# Tuning a minibinder against Lysobacter FlgB

The target was FlgB, a flagellar basal body rod protein from Lysobacter.

Target sequence: MSSEITIDAVRLALGMQEMQARVASTNIANANRPGAQALRVNFSALQQSLGDIASGSGSGDMASELLDAEAALQSAGPIVSGLPINLDQEVGSMVIAGTRYQALGEALSRQFGLMRLAISGRS

Starting binder sequence: NESAKKERLEAADFMIDILKIIQEKLEEPSKKTDFYKSEIEAAKEQNKAALDELEAIKDALEDDDDDDDDDDDALLAALLLALIFFLQVV

The two are predicted to dock like this:
Amino acid sequence: MSSEITIDAVRLALGMQEMQARVASTNIANANRPGAQALRVNFSALQQSLGDIASGSGSGDMASELLDAEAALQSAGPIVSGLPINLDQEVGSMVIAGTRYQALGEALSRQFGLMRLAISGRS
Amino acid sequence: NESAKKERLEAADFMIDILKIIQEKLEEPSKKTDFYKSEIEAAKEQNKAALDELEAIKDALEDDDDDDDDDDDALLAALLLALIFFLQVV
């Protein structure tokens, strides 16, 4: 139960970091366009789902709500921020997202390695 | 029951470990360039705040009397929310 929910949460976090990197990459590509505005990841649906999880008022169990949150994140388009693109901020965002993605991936690899050892048993 | 409490503490430790890995990995880019240094330092501070929050939630889970009147699933939800919320903020 808890380990499956934990893996689902990490998968959602990986998707968040992938979207952050994608939006930052788009901003970097647009940095030379006059009047271009920075795009941001649209977290509003995810924030709604997190509120539902916290209150216990969601339609199902926590695993179900994490799945819904992931789908909402993936279907949302980016927000136009109204702010100009700042190149060093966008490159920083990509580095941060990449670092978090690597850490989440390492944590999953350790978790799957431990599960594989437990299942296979060292006989 | 003690088996359920153990699983929740293990989940908390796993999420704390993720944040510790992130903290360590953010040290490398902060040493290499000033170009995005302020962004990296802000992320390190956010990550430290998330780590402190998850440590506090873990301490609350450890103090649970195995009394199910308190919603243990709410504490696990708070752990997941803290992880997800702090990772979405830059």

Every structure and outcome described here came from computation, and no affinity was measured.

## Helix 3 and the edges of the interface

The first candidate combined the binder mutations E10D and L80V. E10, in helix 1, had no steady target contact, while L80, in helix 3, packed against the target's I5, A9 and M62. Predicted binding was improved, and this became the current lead. D10 remained out of contact, V80 traded target I5 for L66, and binder I84 gained target A13. Valine may have let helix 3 settle differently, although neither mutation was tested alone.

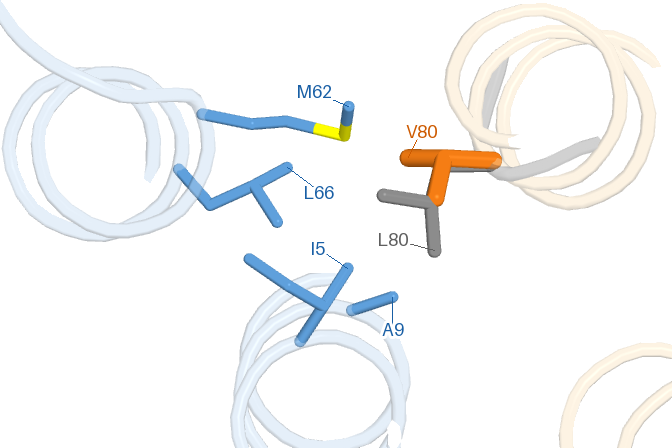
L80V near target I5, A9, M62 and L66, with the old side chain in gray, the new one in orange and target residues in blue. Dashes in these pictures mark polar contacts in a single prediction; the text goes by what most predictions agree on, which may be fewer bonds.

K32E and N47D changed positions in helices 1 and 2 that had no steady hold on the target. The candidate was predicted to bind more weakly. E32 made no lasting contact and D47 formed a salt bridge with target R100, but binder I84 lost target A13 and L46. The new charge pair may not have compensated for the lost packing.

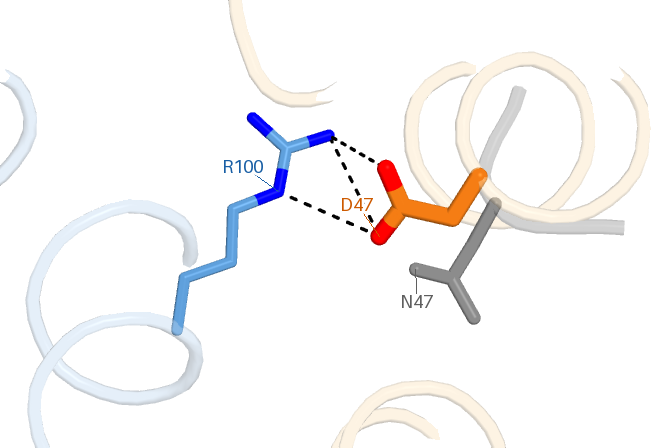
N47D beside target R100.

Next came A43G and V90F. In helix 2, A43 rested on target I96, while the terminal V90 only grazed target I96 and R100. The pair was predicted to impair binding. F90 reached target R40 and S93, but G43 almost lost I96. Glycine removes a methyl group and tends to destabilize helices, either of which could have contributed.

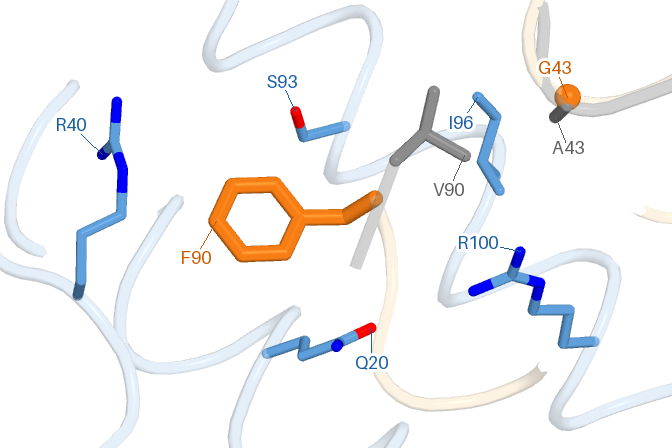
V90F and A43G with target Q20, R40, S93, I96 and R100.

## Side chains along helices 1 and 3

I18L and L81M exchanged nonpolar residues for similar ones. I18, in helix 1, had packed on target L104 and A107, and L81 on target L50, I53 and A54. Predicted binding was reduced. L18 swapped A107 for A103, M81 lost I53, and binder I21, V80 and I84 also shed contacts. These losses suggested that shape mattered as well as hydrophobicity.

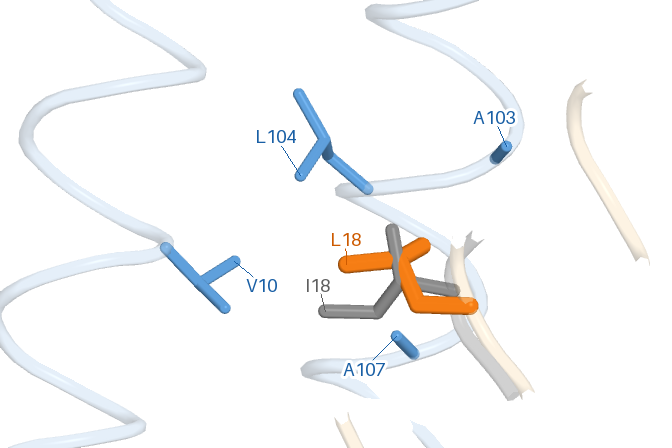
I18L among target V10, A103, L104 and A107.

Another candidate paired M15Q with L81I, altering the helix 1 residue that lay against target T6 and the leucine on target L50, I53 and A54. It was predicted to bind much more weakly. Q15 scarcely reached T6, I81 lost L50, and binder P29 and F35 lost packing farther away. The spread of these changes suggested a shifted binder, though either mutation could have been responsible.

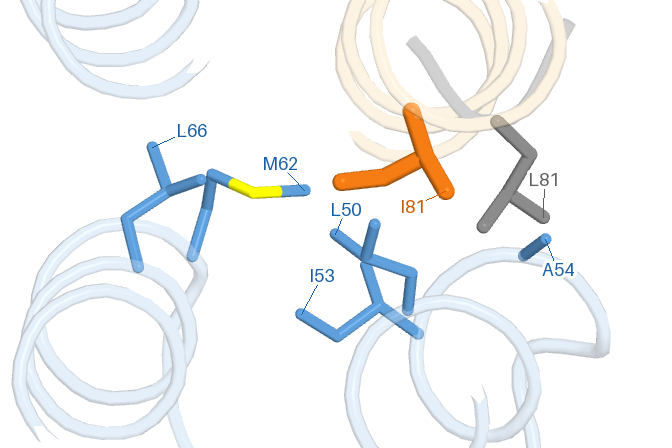
L81I with target L50, I53, A54, M62 and L66.

A11T and I22Q both fell in helix 1, where A11 brushed target S2 and T6, and I22 packed on target R100 and A103. Predicted binding fell sharply, and no reliable binding pose emerged. One plausible explanation was that polar glutamine poorly suited a surface formed by alanine and the hydrocarbon stem of arginine, but threonine could also have interfered.

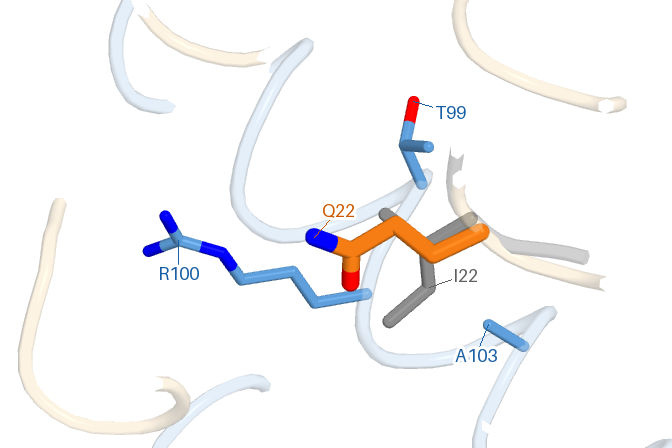
I22Q near target T99, R100 and A103.

L26E and A77R introduced charges. L26, in helix 1, had rested on target T99, and A77, in helix 3, lightly touched target I53 and M62. Together they were predicted to impair binding severely. Yet E26 formed a salt bridge with target R100, and R77 packed on I53 and M62 while hydrogen bonding to the I53 backbone. The cost of stripping water from charged groups may have outweighed these gains.

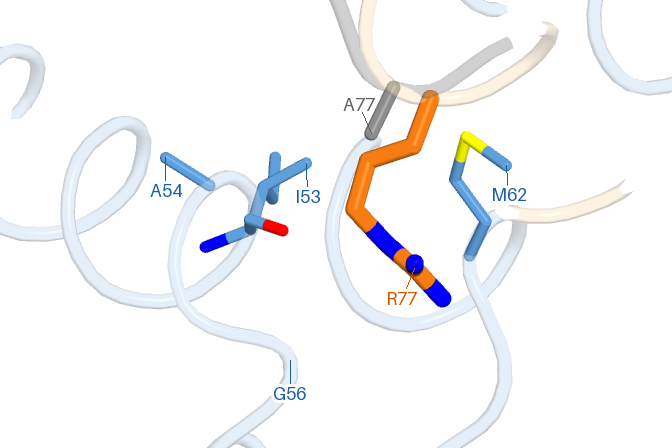
A77R with target I53, A54, G56 and M62.

P29L replaced a helix 1 proline lying on target V95, and F86S replaced a helix 3 phenylalanine that just reached target R100. This candidate was predicted to bind more tightly and became the current lead. L29 kept V95, S86 stayed at the margin of R100, and binder L26 and F35 lost some packing, so the contacts did not explain the gain. Removing proline may have steadied the helix.

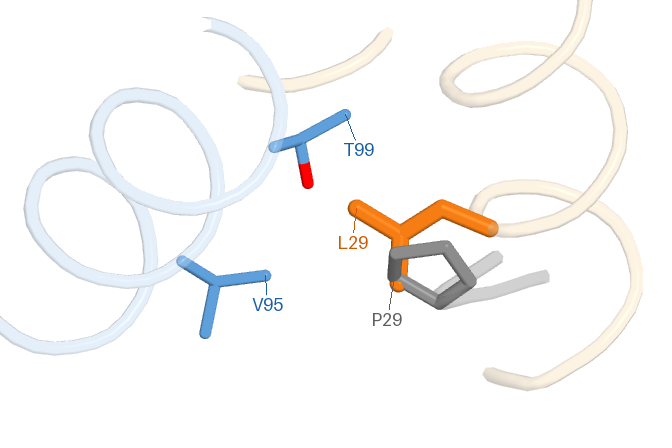
P29L beside target V95 and T99.

## The central loop and helix contacts

Y36F altered a loop residue that packed on target V91, G92 and V95, while E39D shortened a helix 2 residue touching target Q89. Predicted binding was essentially unchanged, so the current lead stayed. F36 lost V95, D39 only skimmed target G92 and I96, and binder L26 regained target T99. The tyrosine hydroxyl appeared dispensable in this combination.

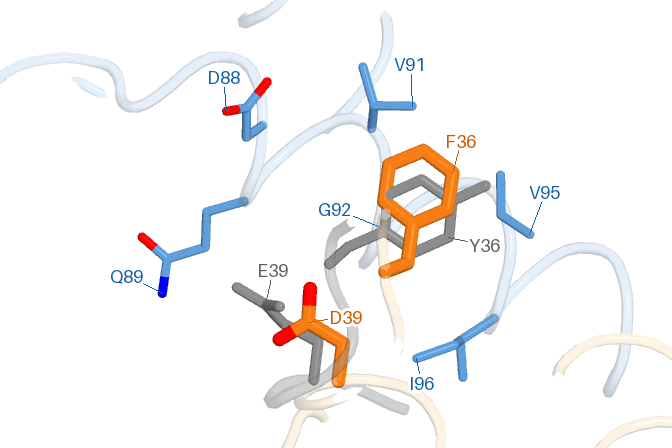
Y36F and E39D with target D88, Q89, V91, G92, V95 and I96.

F14K and I84S changed one residue in each of helices 1 and 3. F14 had spanned target T6, V10, A107 and Q111, and I84 had nestled against target L12, A13, M16 and L50. Predicted binding was greatly reduced, with no dependable pose. Charged lysine and small, polar serine probably could not cover these largely nonpolar patches, though their separate effects were unknown.

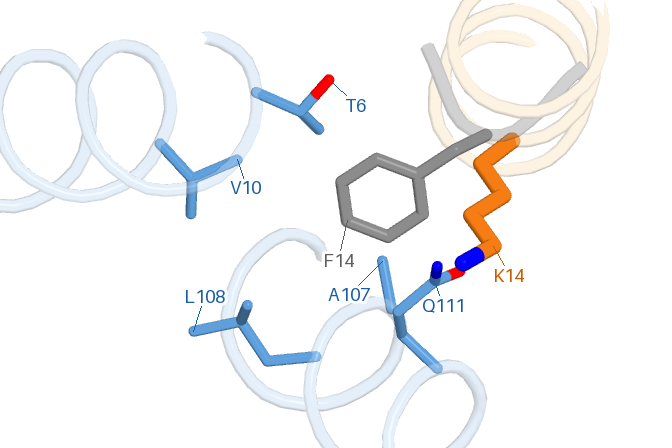
F14K overlaid on the current lead's pose, with target T6, V10, A107, L108 and Q111.

I18Y enlarged the side chain on target L104 and A107, while I40A trimmed a helix 2 residue in slight contact with target I96. The result was predicted to bind far more weakly and could not be placed with confidence. Tyrosine may have crowded the target helix, consistent with a close fit at position 18, or alanine may have loosened the binder's own packing.

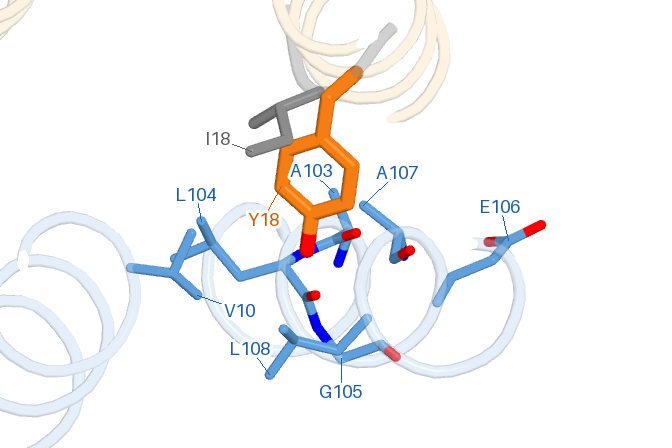
I18Y overlaid on the current lead's pose, near target V10, A103, L104, A107 and L108.

F14T removed the ring lying across target T6, V10, A107 and Q111, and A77M lengthened a residue on target M62. Predicted binding was reduced. T14 retained only T6. M77 added target I53 and A54, but binder L81 lost those same partners and V80 lost M62. Methionine seemingly displaced its neighbors, leaving little to offset the missing ring.

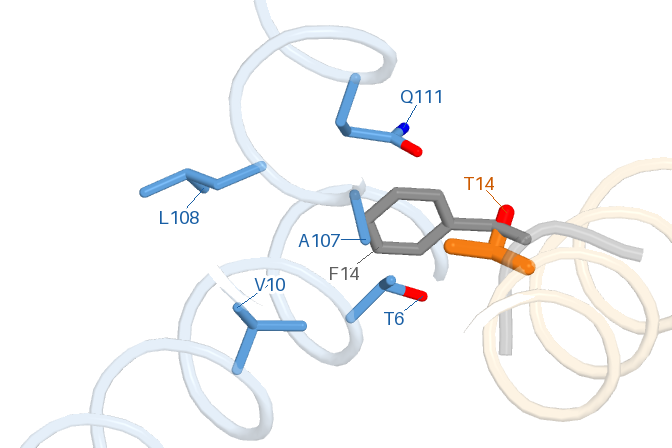
F14T with target T6, V10, A107, L108 and Q111.

## Helix 3 and the C-terminal tail

E39V and V80W came next. E39 had touched target Q89, and V80 had packed on target M62 and L66. Predicted binding stayed about level, and neither mutation was kept. V39 added target G92 and I96, while W80 traded L66 for target T6 and A9, and binder L81 lost target I53. Position 80 apparently had room for a large ring, without a net benefit in this pairing.

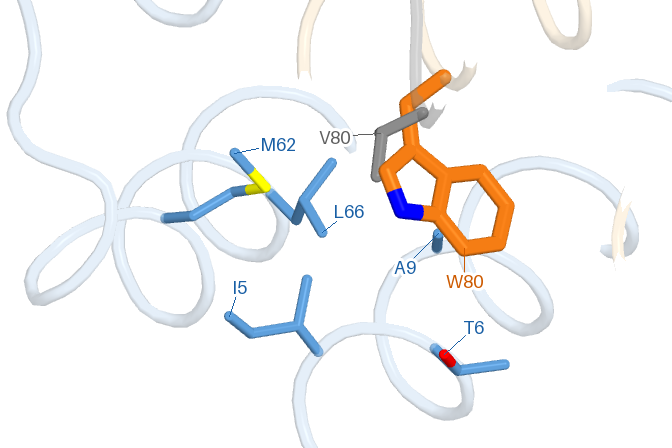
V80W among target I5, T6, A9, M62 and L66.

E7P changed a helix 1 residue that grazed target M1 and S2, and L76K a helix 3 residue packed on target S2 and M62. The mutations were predicted to impair binding. P7 made no steady contact, and K76 barely reached M62. Lost nonpolar packing, helix distortion by proline, or both could have accounted for this.

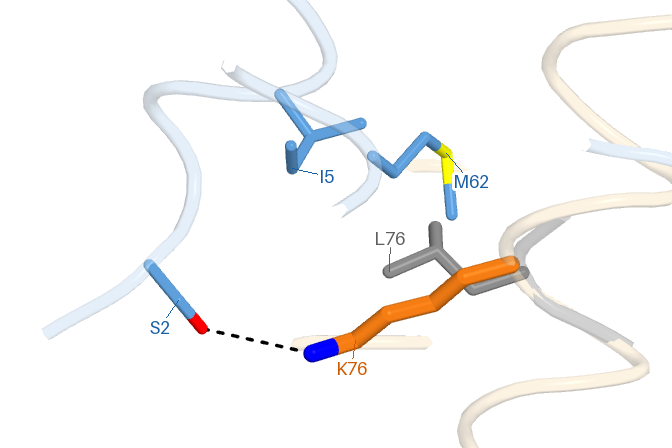
L76K near target S2, I5 and M62.

In the tail, Q88K and V89N replaced a glutamine hydrogen bonded to target Q47 and a valine packed on target Q20 and F43. Predicted binding was improved, making this the current lead. K88 lay against F43, N89 made a backbone hydrogen bond with Q20, and binder L87 gained backbone hydrogen bonds with target Q20 and R100. The tail may have adopted a position better suited to these polar partners.

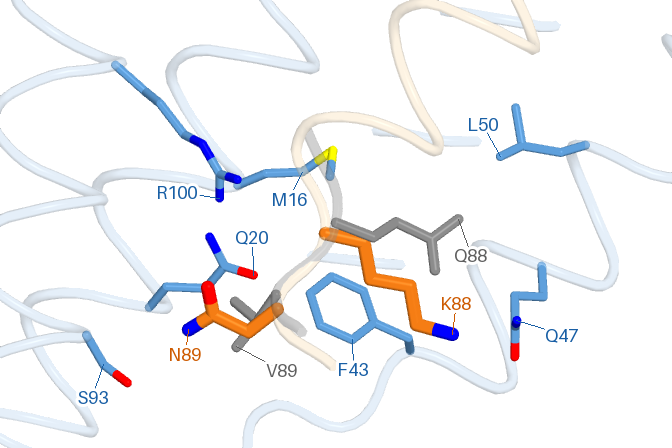
Q88K and V89N with target M16, Q20, F43, Q47 and R100.

L81V and I84L reshaped helix 3, where L81 met target L50, I53 and A54, and I84 met target L12, A13, M16 and L50. Predicted binding changed little, and the current lead was retained. V81 kept all of leucine's partners, unlike methionine or isoleucine earlier. L84 lost M16, while binder A77 gained target I53. Preserving most of the nonpolar coverage probably made the exchange tolerable.

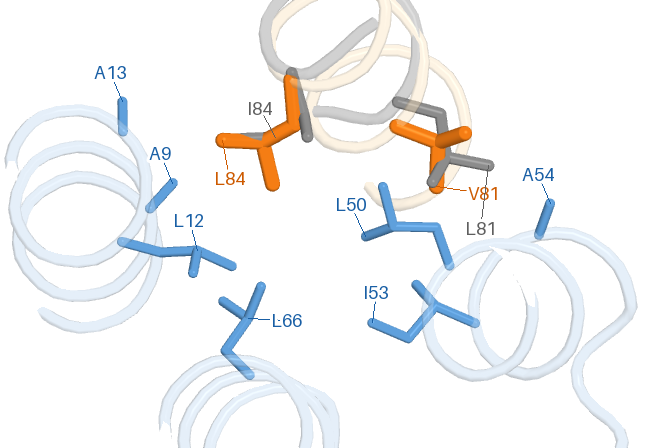
I84L and L81V with target L12, A13, L50, I53 and A54.

## The interface as a whole

The best design carried E10D, P29L, L80V, F86S, Q88K and V89N. It had a confidently modelled interface and was predicted to bind much more tightly than the starting binder.

Final binder sequence: NESAKKERLDAADFMIDILKIIQEKLEELSKKTDFYKSEIEAAKEQNKAALDELEAIKDALEDDDDDDDDDDDALLAALVLALIFSLKNV

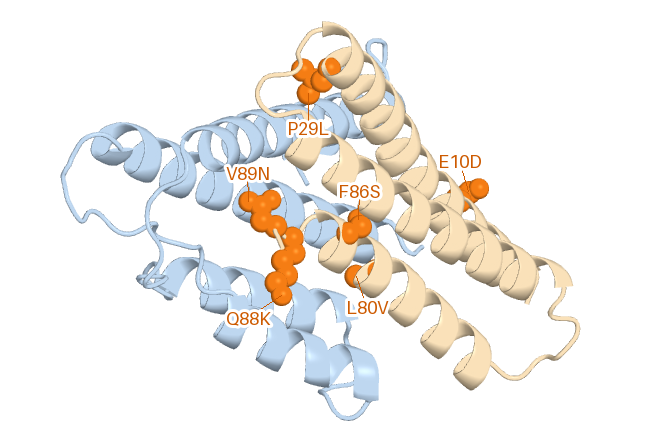
The final complex, with the target in pale blue, the binder in pale orange and side chains that differ from the start as orange spheres.

The predictions favored nonpolar packing from binder helices 1 and 3, although paired mutations left individual contributions uncertain. In helix 1, that meant aromatic F14 across target V10 and A107, and isoleucines at 18 and 22 against target A103, L104 and A107. Binder D17 and K25 formed salt bridges with target R110 and E106, but were never varied.

In helix 3, the predictions favored aliphatic residues at 81 and 84 against the target surface spanning L12, M16, L50 and I53, with more freedom in size at 80. Around the tail, they favored K88 and N89 together, with backbone hydrogen bonds to target Q20 and R100.

They argued against polar or charged replacements on the nonpolar patches, extra bulk at 18 or 77, and new glycine or proline within helices. Added salt bridges to target R100 did not bring better predicted binding in either candidate that formed one.